Biochemist: What surface does this minibinder cover on its target, the UPF0102 protein Rhola_00005160 from Actinomycetota?

The target sequence: MAQNQIVGKYGEDLAEQYLRDRGYQIVDRNWRCASGEIDLVASHHGRYIFVEVKTRNGSGFGHPFEAITAQKVARMRRLVSQWCLANQKSGVDVRLDAIAVLISGGRVAVEHLKQVF

The starting 94-residue binder: QDFLFAMDENTVLLPGYRNSKAGKAAREIMRELIEEFEAKGEDLKDKKIYKKLQKEAEKEAKKRGKNFSKEEKEDLAFAVEAYLVFLGFYLASQ

Structure prediction before any mutation:
């Protein structure tokens, strides 16, 4: 397994645990369709939460996070619509979130940004 | 909108770091620098300004952690790095 896949999987595991610890129920992980992938899908308080996980490993990360552009928002919303169609969740309340995971020197930090898409 | 308040509510670091000497120092550094940059009217979304903040935060961590143990210095450096990464993430989401 490539180094980047190992780090990304670990970051997704940490994000999932972060959500579970806060009462979220994990519904799907790494859900794929022809147009892309959703990292995590959770339910919480009658709402479906779609999460993009961004993992950084090591010191001296280069550029800060890229801006969340209108194009990225539109793409994520299309993926969410496809998931809802595939899972017969028409008309459900949704929220589109991001989770950042920093892993460095055996230390871990997680931040959850709600409603960023 | 207050980044530091959002960090306190939605961020998990290693067990105990928030209330540790290193975690408290990191939060103080970040609060003081963000307030200083905002008071000068500097736009933290600007890549050049963000890099300046990053360098000043790292410098301040070394200064305030001068008499910390080796492990505490590493914790402080990590906590400052985490605040910087998450600030960048927060700014990108606005």
């Amino acid at each position: 397994m490539a180094q980047n896949q190992i780090v990304g999987k670990y970051g997704e595991d940490l994000a999932e645990q972060y959500l579970r610890d806060r009462g979220y129920q994990i519904v799907d992980r790494n859900w794929r369709c022809a147009s892309g992938e959703i990292d995590l899908v959770a339910s919480h308080h009658g709402r479906y939460i779609f999460v993009e996980v961004k993992t950084r490993n090591g010191s001296g990360f280069g550029h800060p996070f890229e801006a969340i552009t209108a194009q990225k928002v539109a793409r994520m919303r299309r993926l969410v619509s496809q998931w809802c169609l595939a899972n017969q969740k028409s008309g459900v309340d949704v929220r589109l979130d991001a989770i950042a995971v920093l892993i460095s020197g055996g230390r871990v930090a997680v931040e959850h940004l709600k409603q960023v898409f | 909108q207050d980044f530091l308040f959002a960090m306190d509510e939605n961020t998990v670091l290693l067990p105990g770091y928030r209330n540790s000497k290193a975690g408290k120092a990191a939060r103080e550094i970040m609060r003081e620098l963000i307030e200083e940059f905002e008071a000068k009217g500097e736009d933290l979304k600007d890549k050049k300004i963000y890099k300046k903040l990053q360098k000043e935060a790292e410098k301040e961590a070394k200064k305030r952690g001068k008499n910390f143990s080796k492990e505490e210095k590493e914790d402080l450096a990590f906590a400052v790095e985490a605040y910087l990464v998450f600030l960048g993430f927060y700014l990108a989401s606005q």

Structural biologist: Mainly a stretch of strands, with nearby loops and part of a helix. A binder loop pairs with the backbone of target Val108 to His112, while the binder's fourth helix runs from target Arg107 across Leu102 toward Phe65. All structures and binding effects here are computational predictions, not measurements.

Biochemist: What happens with Leu14Ile+Glu81Asn in the binder?

Structural biologist: This mutant is predicted to improve binding and becomes the current lead. Ile14 keeps the backbone hydrogen bond to target Val108 and packs there instead of on Arg107. The shorter Asn81 retains target Phe61 but leaves Leu102. Either mutation could be responsible.

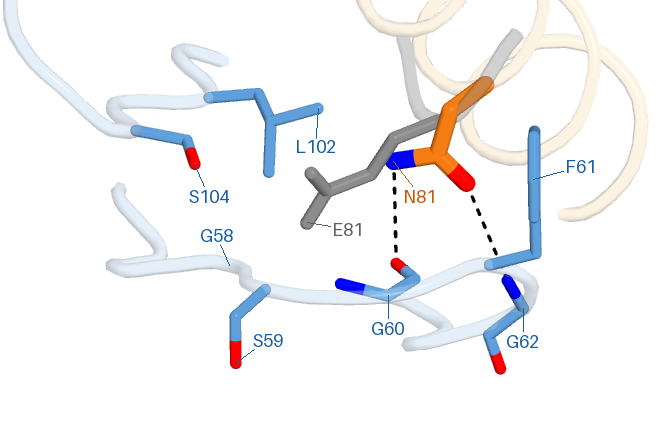
Glu81Asn near target Phe61 and Leu102, with the old side chain gray, the new one orange and target residues blue. Throughout, dashed lines are the polar contacts of just the one model drawn; the text counts only contacts that most of the models share.

Biochemist: And Asn10Tyr+Glu58Trp?

Structural biologist: The pair is predicted to impair binding. Tyr10 trades backbone hydrogen bonds with target Tyr18 and His112 for contact with Glu111, and the loop's pairing with target Val108 and Val110 disappears. Binder position 58 touches target Phe61 either way, so the disrupted loop is the likelier cause.

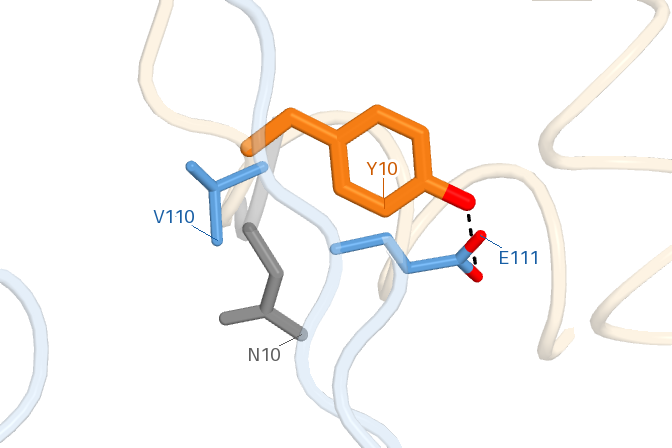
Asn10Tyr beside target Val110 and Glu111, with the old binder overlaid on the new pose.

Biochemist: What about Leu13Trp+Phe78Glu?

Structural biologist: It is predicted to diminish binding sharply, and no reliable complex emerges. Previously, Leu13 touched target Ala109, and Phe78 covered the strand surface around target Ser104 and Val108. Burying a charge there could be costly, though the bulky tryptophan may contribute.

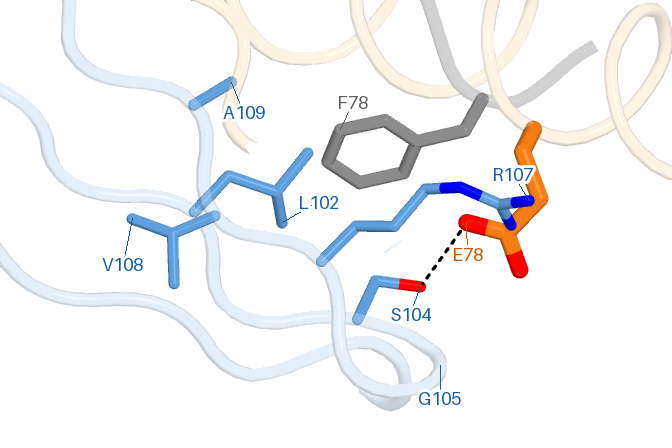
Phe78Glu with target Leu102, Ser104, Arg107 and Ala109.

Biochemist: How does Val12Trp+Asn81Glu+Phe89Leu fare?

Structural biologist: These mutations are predicted to impair binding. Trp12 leaves target Tyr18 and Val110 for Ala109, losing backbone pairing, and Glu81 shifts from target Phe61 to Leu102. Leu89 keeps target Ala100 and Leu113 but misses Lys54, Phe65 and Ile68, which the larger ring reached.

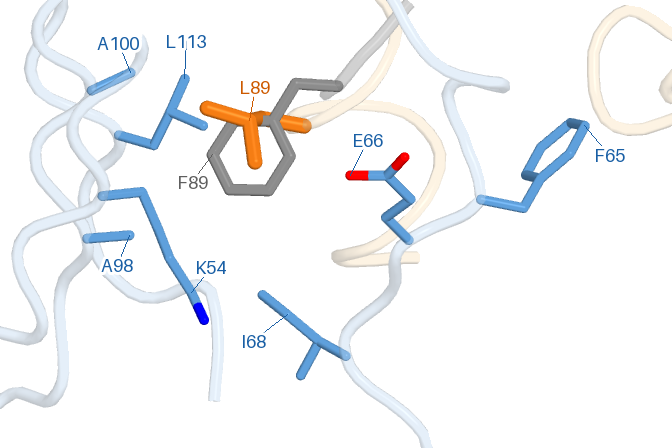
Phe89Leu among target Lys54, Phe65, Ile68, Ala100 and Leu113.

Biochemist: And Phe5Tyr+Ala6Met+Tyr50Phe?

Structural biologist: Together they are predicted to boost binding, so all join the current lead. Where Ala6 only grazed target Glu111, the longer Met6 reaches from the first helix onto Glu111 and Leu113. Phe50, in the third helix, gains target Phe61, while position 5 still makes no lasting contact. Added nonpolar packing plausibly helps.

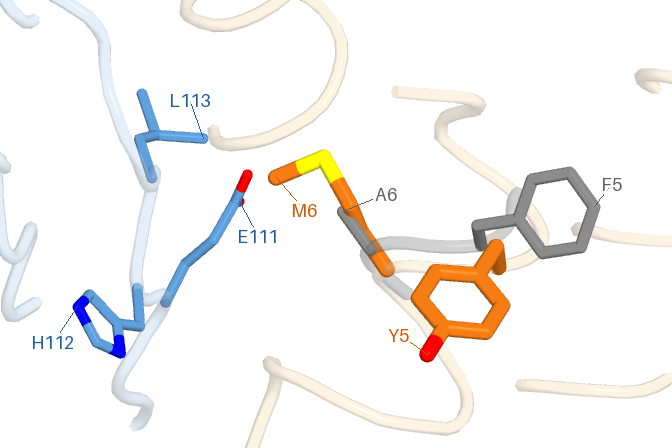
Ala6Met and Phe5Tyr with target Glu111, His112 and Leu113.

Biochemist: What does Gln1Trp+Val85Leu+Ser93Val do?

Structural biologist: It is predicted to diminish binding. Leu85 keeps target Phe65 but exchanges Gly60 and Phe61 for Arg56, Pro64 and Leu102. Val93 settles against target Ile68 and Val116, and position 1 stays free. Binder Asn10 loses packing against target His112, but the contacts offer no clear explanation.

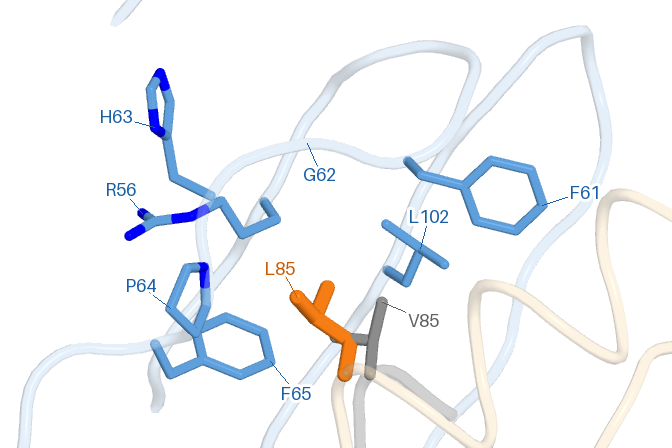
Val85Leu among target Arg56, Phe61, Pro64, Phe65 and Leu102.

Biochemist: What about Tyr17Val+Asn81Glu?

Structural biologist: That combination is predicted to impair binding. Glu81 gives up target Phe61 and a hydrogen bond to the Ser59 backbone in favor of Leu102 and Ser104. Neither residue at binder position 17 holds a steady contact, but Leu13, in the same loop, loses target Ala109.

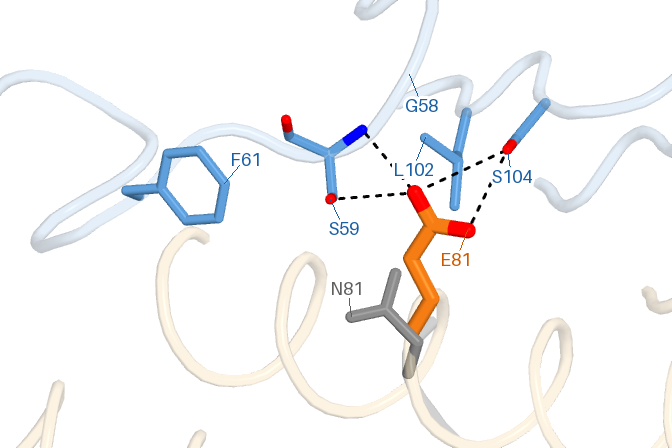
Asn81Glu near target Ser59, Phe61, Leu102 and Ser104.

Biochemist: And Lys45Ser+Phe89Leu?

Structural biologist: This mutant is predicted to diminish binding. Position 45 stays off the interface, while Leu89 keeps target Phe65 and Leu113 but loses Lys54, Ile68 and Ala100. Leucine probably underfills this largely hydrophobic site.

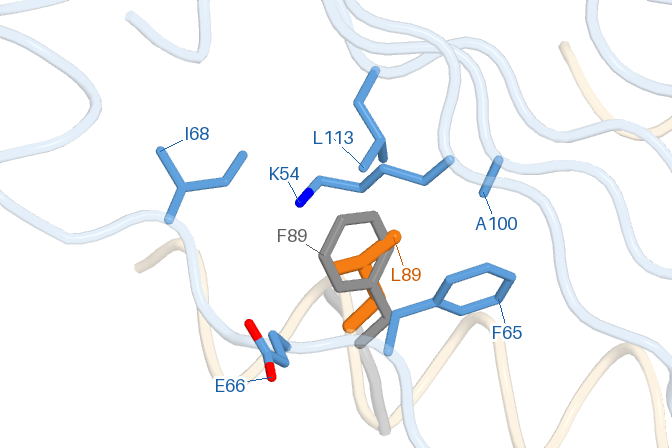
Phe89Leu with target Lys54, Phe65, Ile68 and Leu113.

Biochemist: How about Leu13Phe+Asn81Glu?

Structural biologist: It is predicted to boost binding greatly and becomes the current lead. Whereas Leu13 touched target Ala109, Phe13 lies against Tyr18 and Arg22, whose flat groups suit an aromatic ring, and pairs with the Val110 backbone. Binder Thr11 takes over from Asn10 in pairing with target His112. Glu81 keeps target Phe61 but loses Ser59. The rearranged loop looks influential, although neither mutation is tested alone.

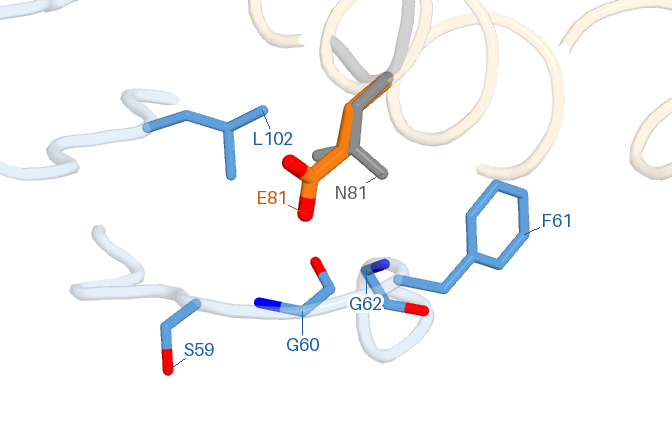
Asn81Glu beside target Ser59, Phe61 and Leu102.

Biochemist: What happens with Phe13Tyr+Gln54Tyr+Phe89Lys?

Structural biologist: The set is predicted to impair binding. Tyr13 loses target Arg22, and Tyr54, in the third helix, loses target Phe61. Lys89 gains a backbone hydrogen bond to target Pro64 but retains only Ala100 from the ring's packing. A charged, flexible chain seems poorly suited there.

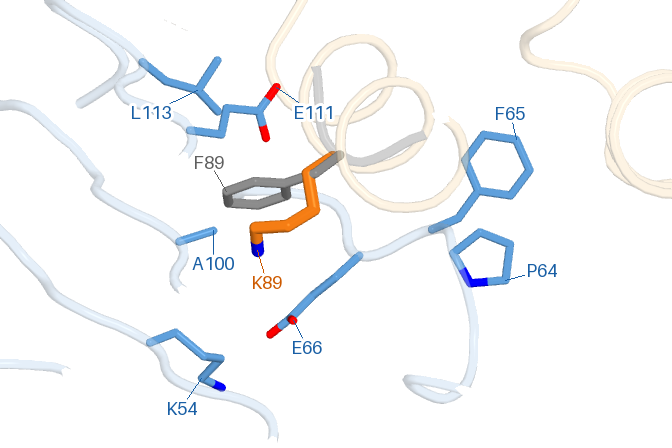
Phe89Lys among target Lys54, Pro64, Phe65 and Ala100.

Biochemist: And Ile14Phe+Gln54Met?

Structural biologist: They are predicted to diminish binding. Position 14 moves from target Ala109 to Arg107 and Val108, and Met54 only brushes target Phe61, where glutamine packed. Asn10 replaces Thr11 opposite target His112, suggesting that the loop slips back toward its earlier alignment.

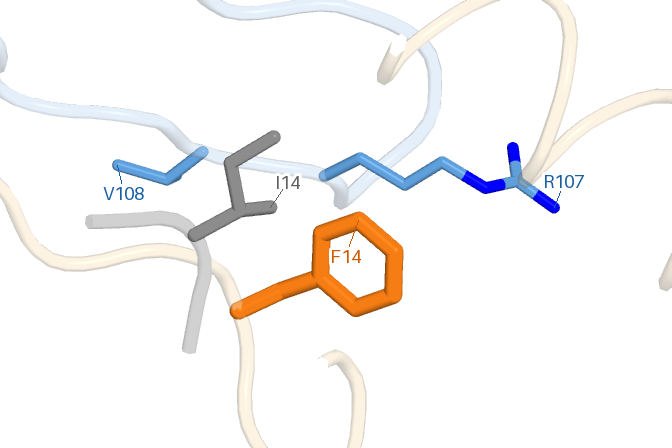
Ile14Phe beside target Arg107 and Val108, with the old binder overlaid on the new pose.

Biochemist: What about Leu84His+Tyr90Trp?

Structural biologist: This pair is predicted to impair binding. The more polar His84 loses target Phe61, and Trp90 hardly reaches target Leu113, against which tyrosine rested. Thinner packing along the fourth helix may matter, though the loop also shifts.

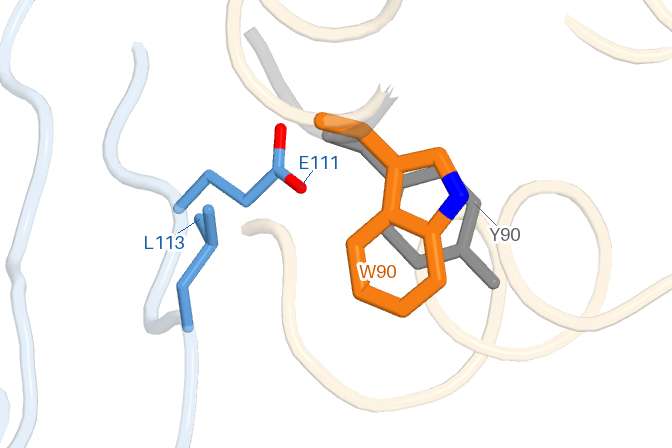
Tyr90Trp near target Glu111 and Leu113.

Biochemist: How does Glu74Trp+Phe86Gln fare?

Structural biologist: It is predicted to impair binding severely, leaving no trustworthy pose. Glu74 formed a salt bridge with target Arg107, and Phe86 sat centrally among target Phe65, Ala100, Leu102 and Ala109. Losing either the charge pairing or the hydrophobic ring could explain it.

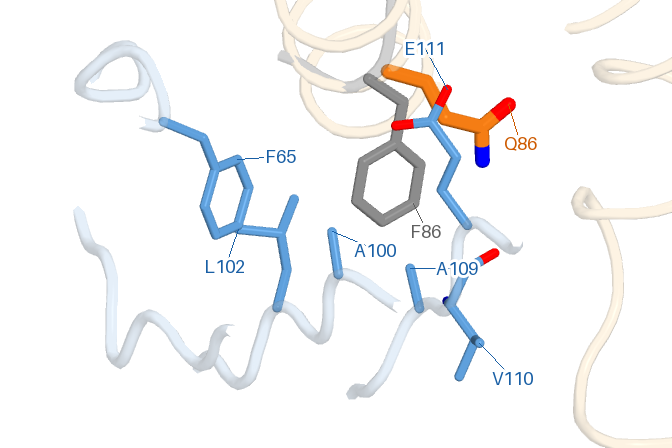
Phe86Gln among target Phe65, Ala100 and Leu102, with the mutant overlaid on the earlier pose.

Biochemist: And Asp75Glu+Phe78Tyr?

Structural biologist: Though chemically modest, these mutations are predicted to diminish binding steeply. Glu75 loses aspartate's salt bridge to target Arg107. Tyr78 keeps target Arg107 and hydrogen bonds to the Ala109 backbone, but sheds packing on Ser104, Val108 and Ala109. Exact fit appears important here.

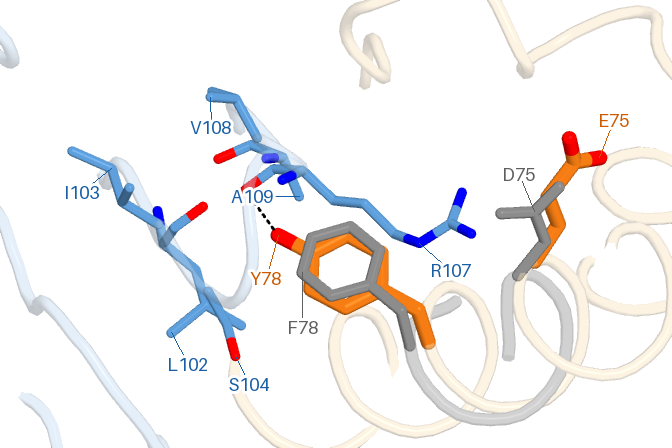
Phe78Tyr and Asp75Glu with target Ser104, Arg107 and Ala109.

Biochemist: What does Phe13Tyr+Val85Met do?

Structural biologist: It is predicted to impair binding greatly. Tyr13 again loses target Arg22. Met85 adds target Arg56, but binder Phe86 loses target Phe65 and Leu102, and binder Phe89 loses target Ile68. The longer side chain may unseat its neighbors.

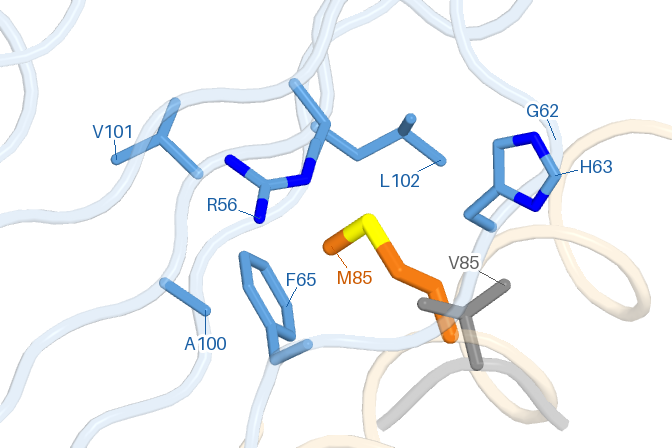
Val85Met among target Arg56, Phe65 and Leu102.

Biochemist: How about Val12Ile+Phe13Leu+Gln54Phe?

Structural biologist: This mutant is predicted to diminish binding. Leu13 leaves target Tyr18 and Arg22 for Val108 and Val110, Ile12 loses target Glu111, and Phe54 loses target Phe61. Thr11 also stops pairing with target His112, consistent with a ring at position 13 helping to align the loop.

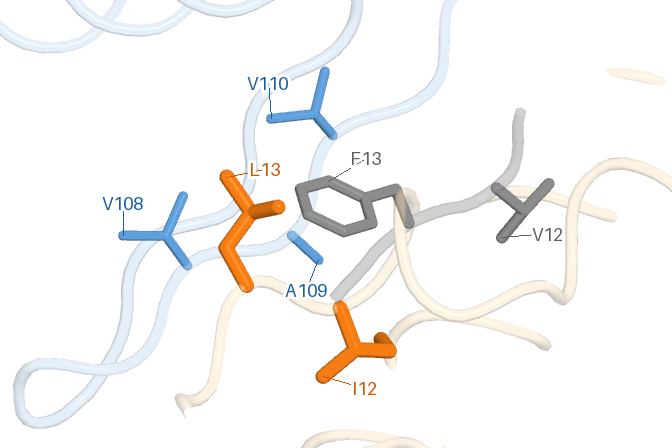
Phe13Leu and Val12Ile beside target Val108, Ala109 and Val110, with the old binder overlaid on the new pose.

Biochemist: And Glu74Lys+Phe78Trp?

Structural biologist: The combination is predicted to impair binding heavily. Lys74 replaces the salt bridge to target Arg107 with a like charge, although binder Glu71 forms a substitute. Trp78 gains target Leu102 and Ile103 but leaves Ala109, and binder Phe13 loses target Arg22. Repulsion and excess bulk are both plausible causes.

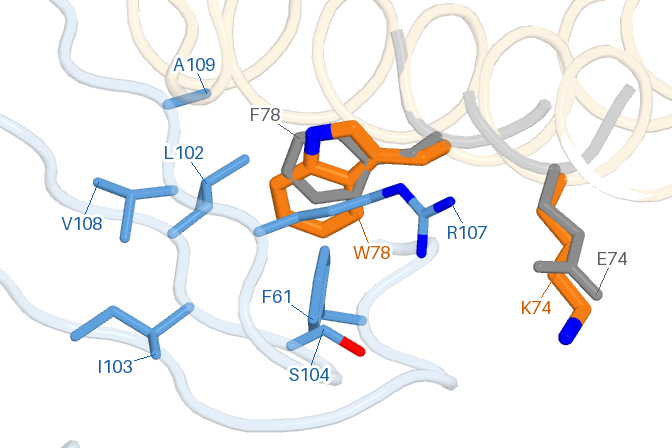
Phe78Trp and Glu74Lys with target Leu102, Ile103, Arg107 and Ala109.

Biochemist: Which design comes out best overall?

Structural biologist: The current lead, carrying Phe5Tyr+Ala6Met+Leu13Phe+Leu14Ile+Tyr50Phe, with position 81 back to glutamate. These mutations are predicted to improve binding greatly over the start, and the interface is modelled with confidence.

Its sequence: QDFLYMMDENTVFIPGYRNSKAGKAAREIMRELIEEFEAKGEDLKDKKIFKKLQKEAEKEAKKRGKNFSKEEKEDLAFAVEAYLVFLGFYLASQ

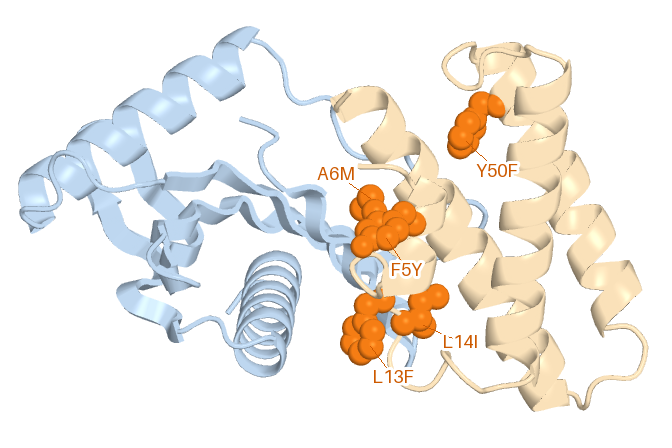
The final complex, with the target pale blue, the binder pale orange and side chains that differ from the start as orange spheres.

Biochemist: So what does this target want from a binder?

Structural biologist: The predictions favor a helix that lays Phe78, Phe86 and Phe89 across the target's largely nonpolar strand surface. Around them, they favor a compact Val85, Leu84 and Tyr90 for flanking packing, and acidic Glu74 and Asp75 facing target Arg107.

Alongside, they favor a loop that pairs its backbone with target Val110 and His112 and sets binder Phe13 against target Tyr18 and Arg22. Binder Met6 adds hydrophobic contact with target Leu113.

Because the mutations come in groups, individual preferences remain inferences. Still, the predictions argue against charged or polar replacements for those phenylalanines, leucine at binder position 89, extra bulk at 78 or 85, and changes that disturb the loop's backbone pairing or the salt bridges to target Arg107.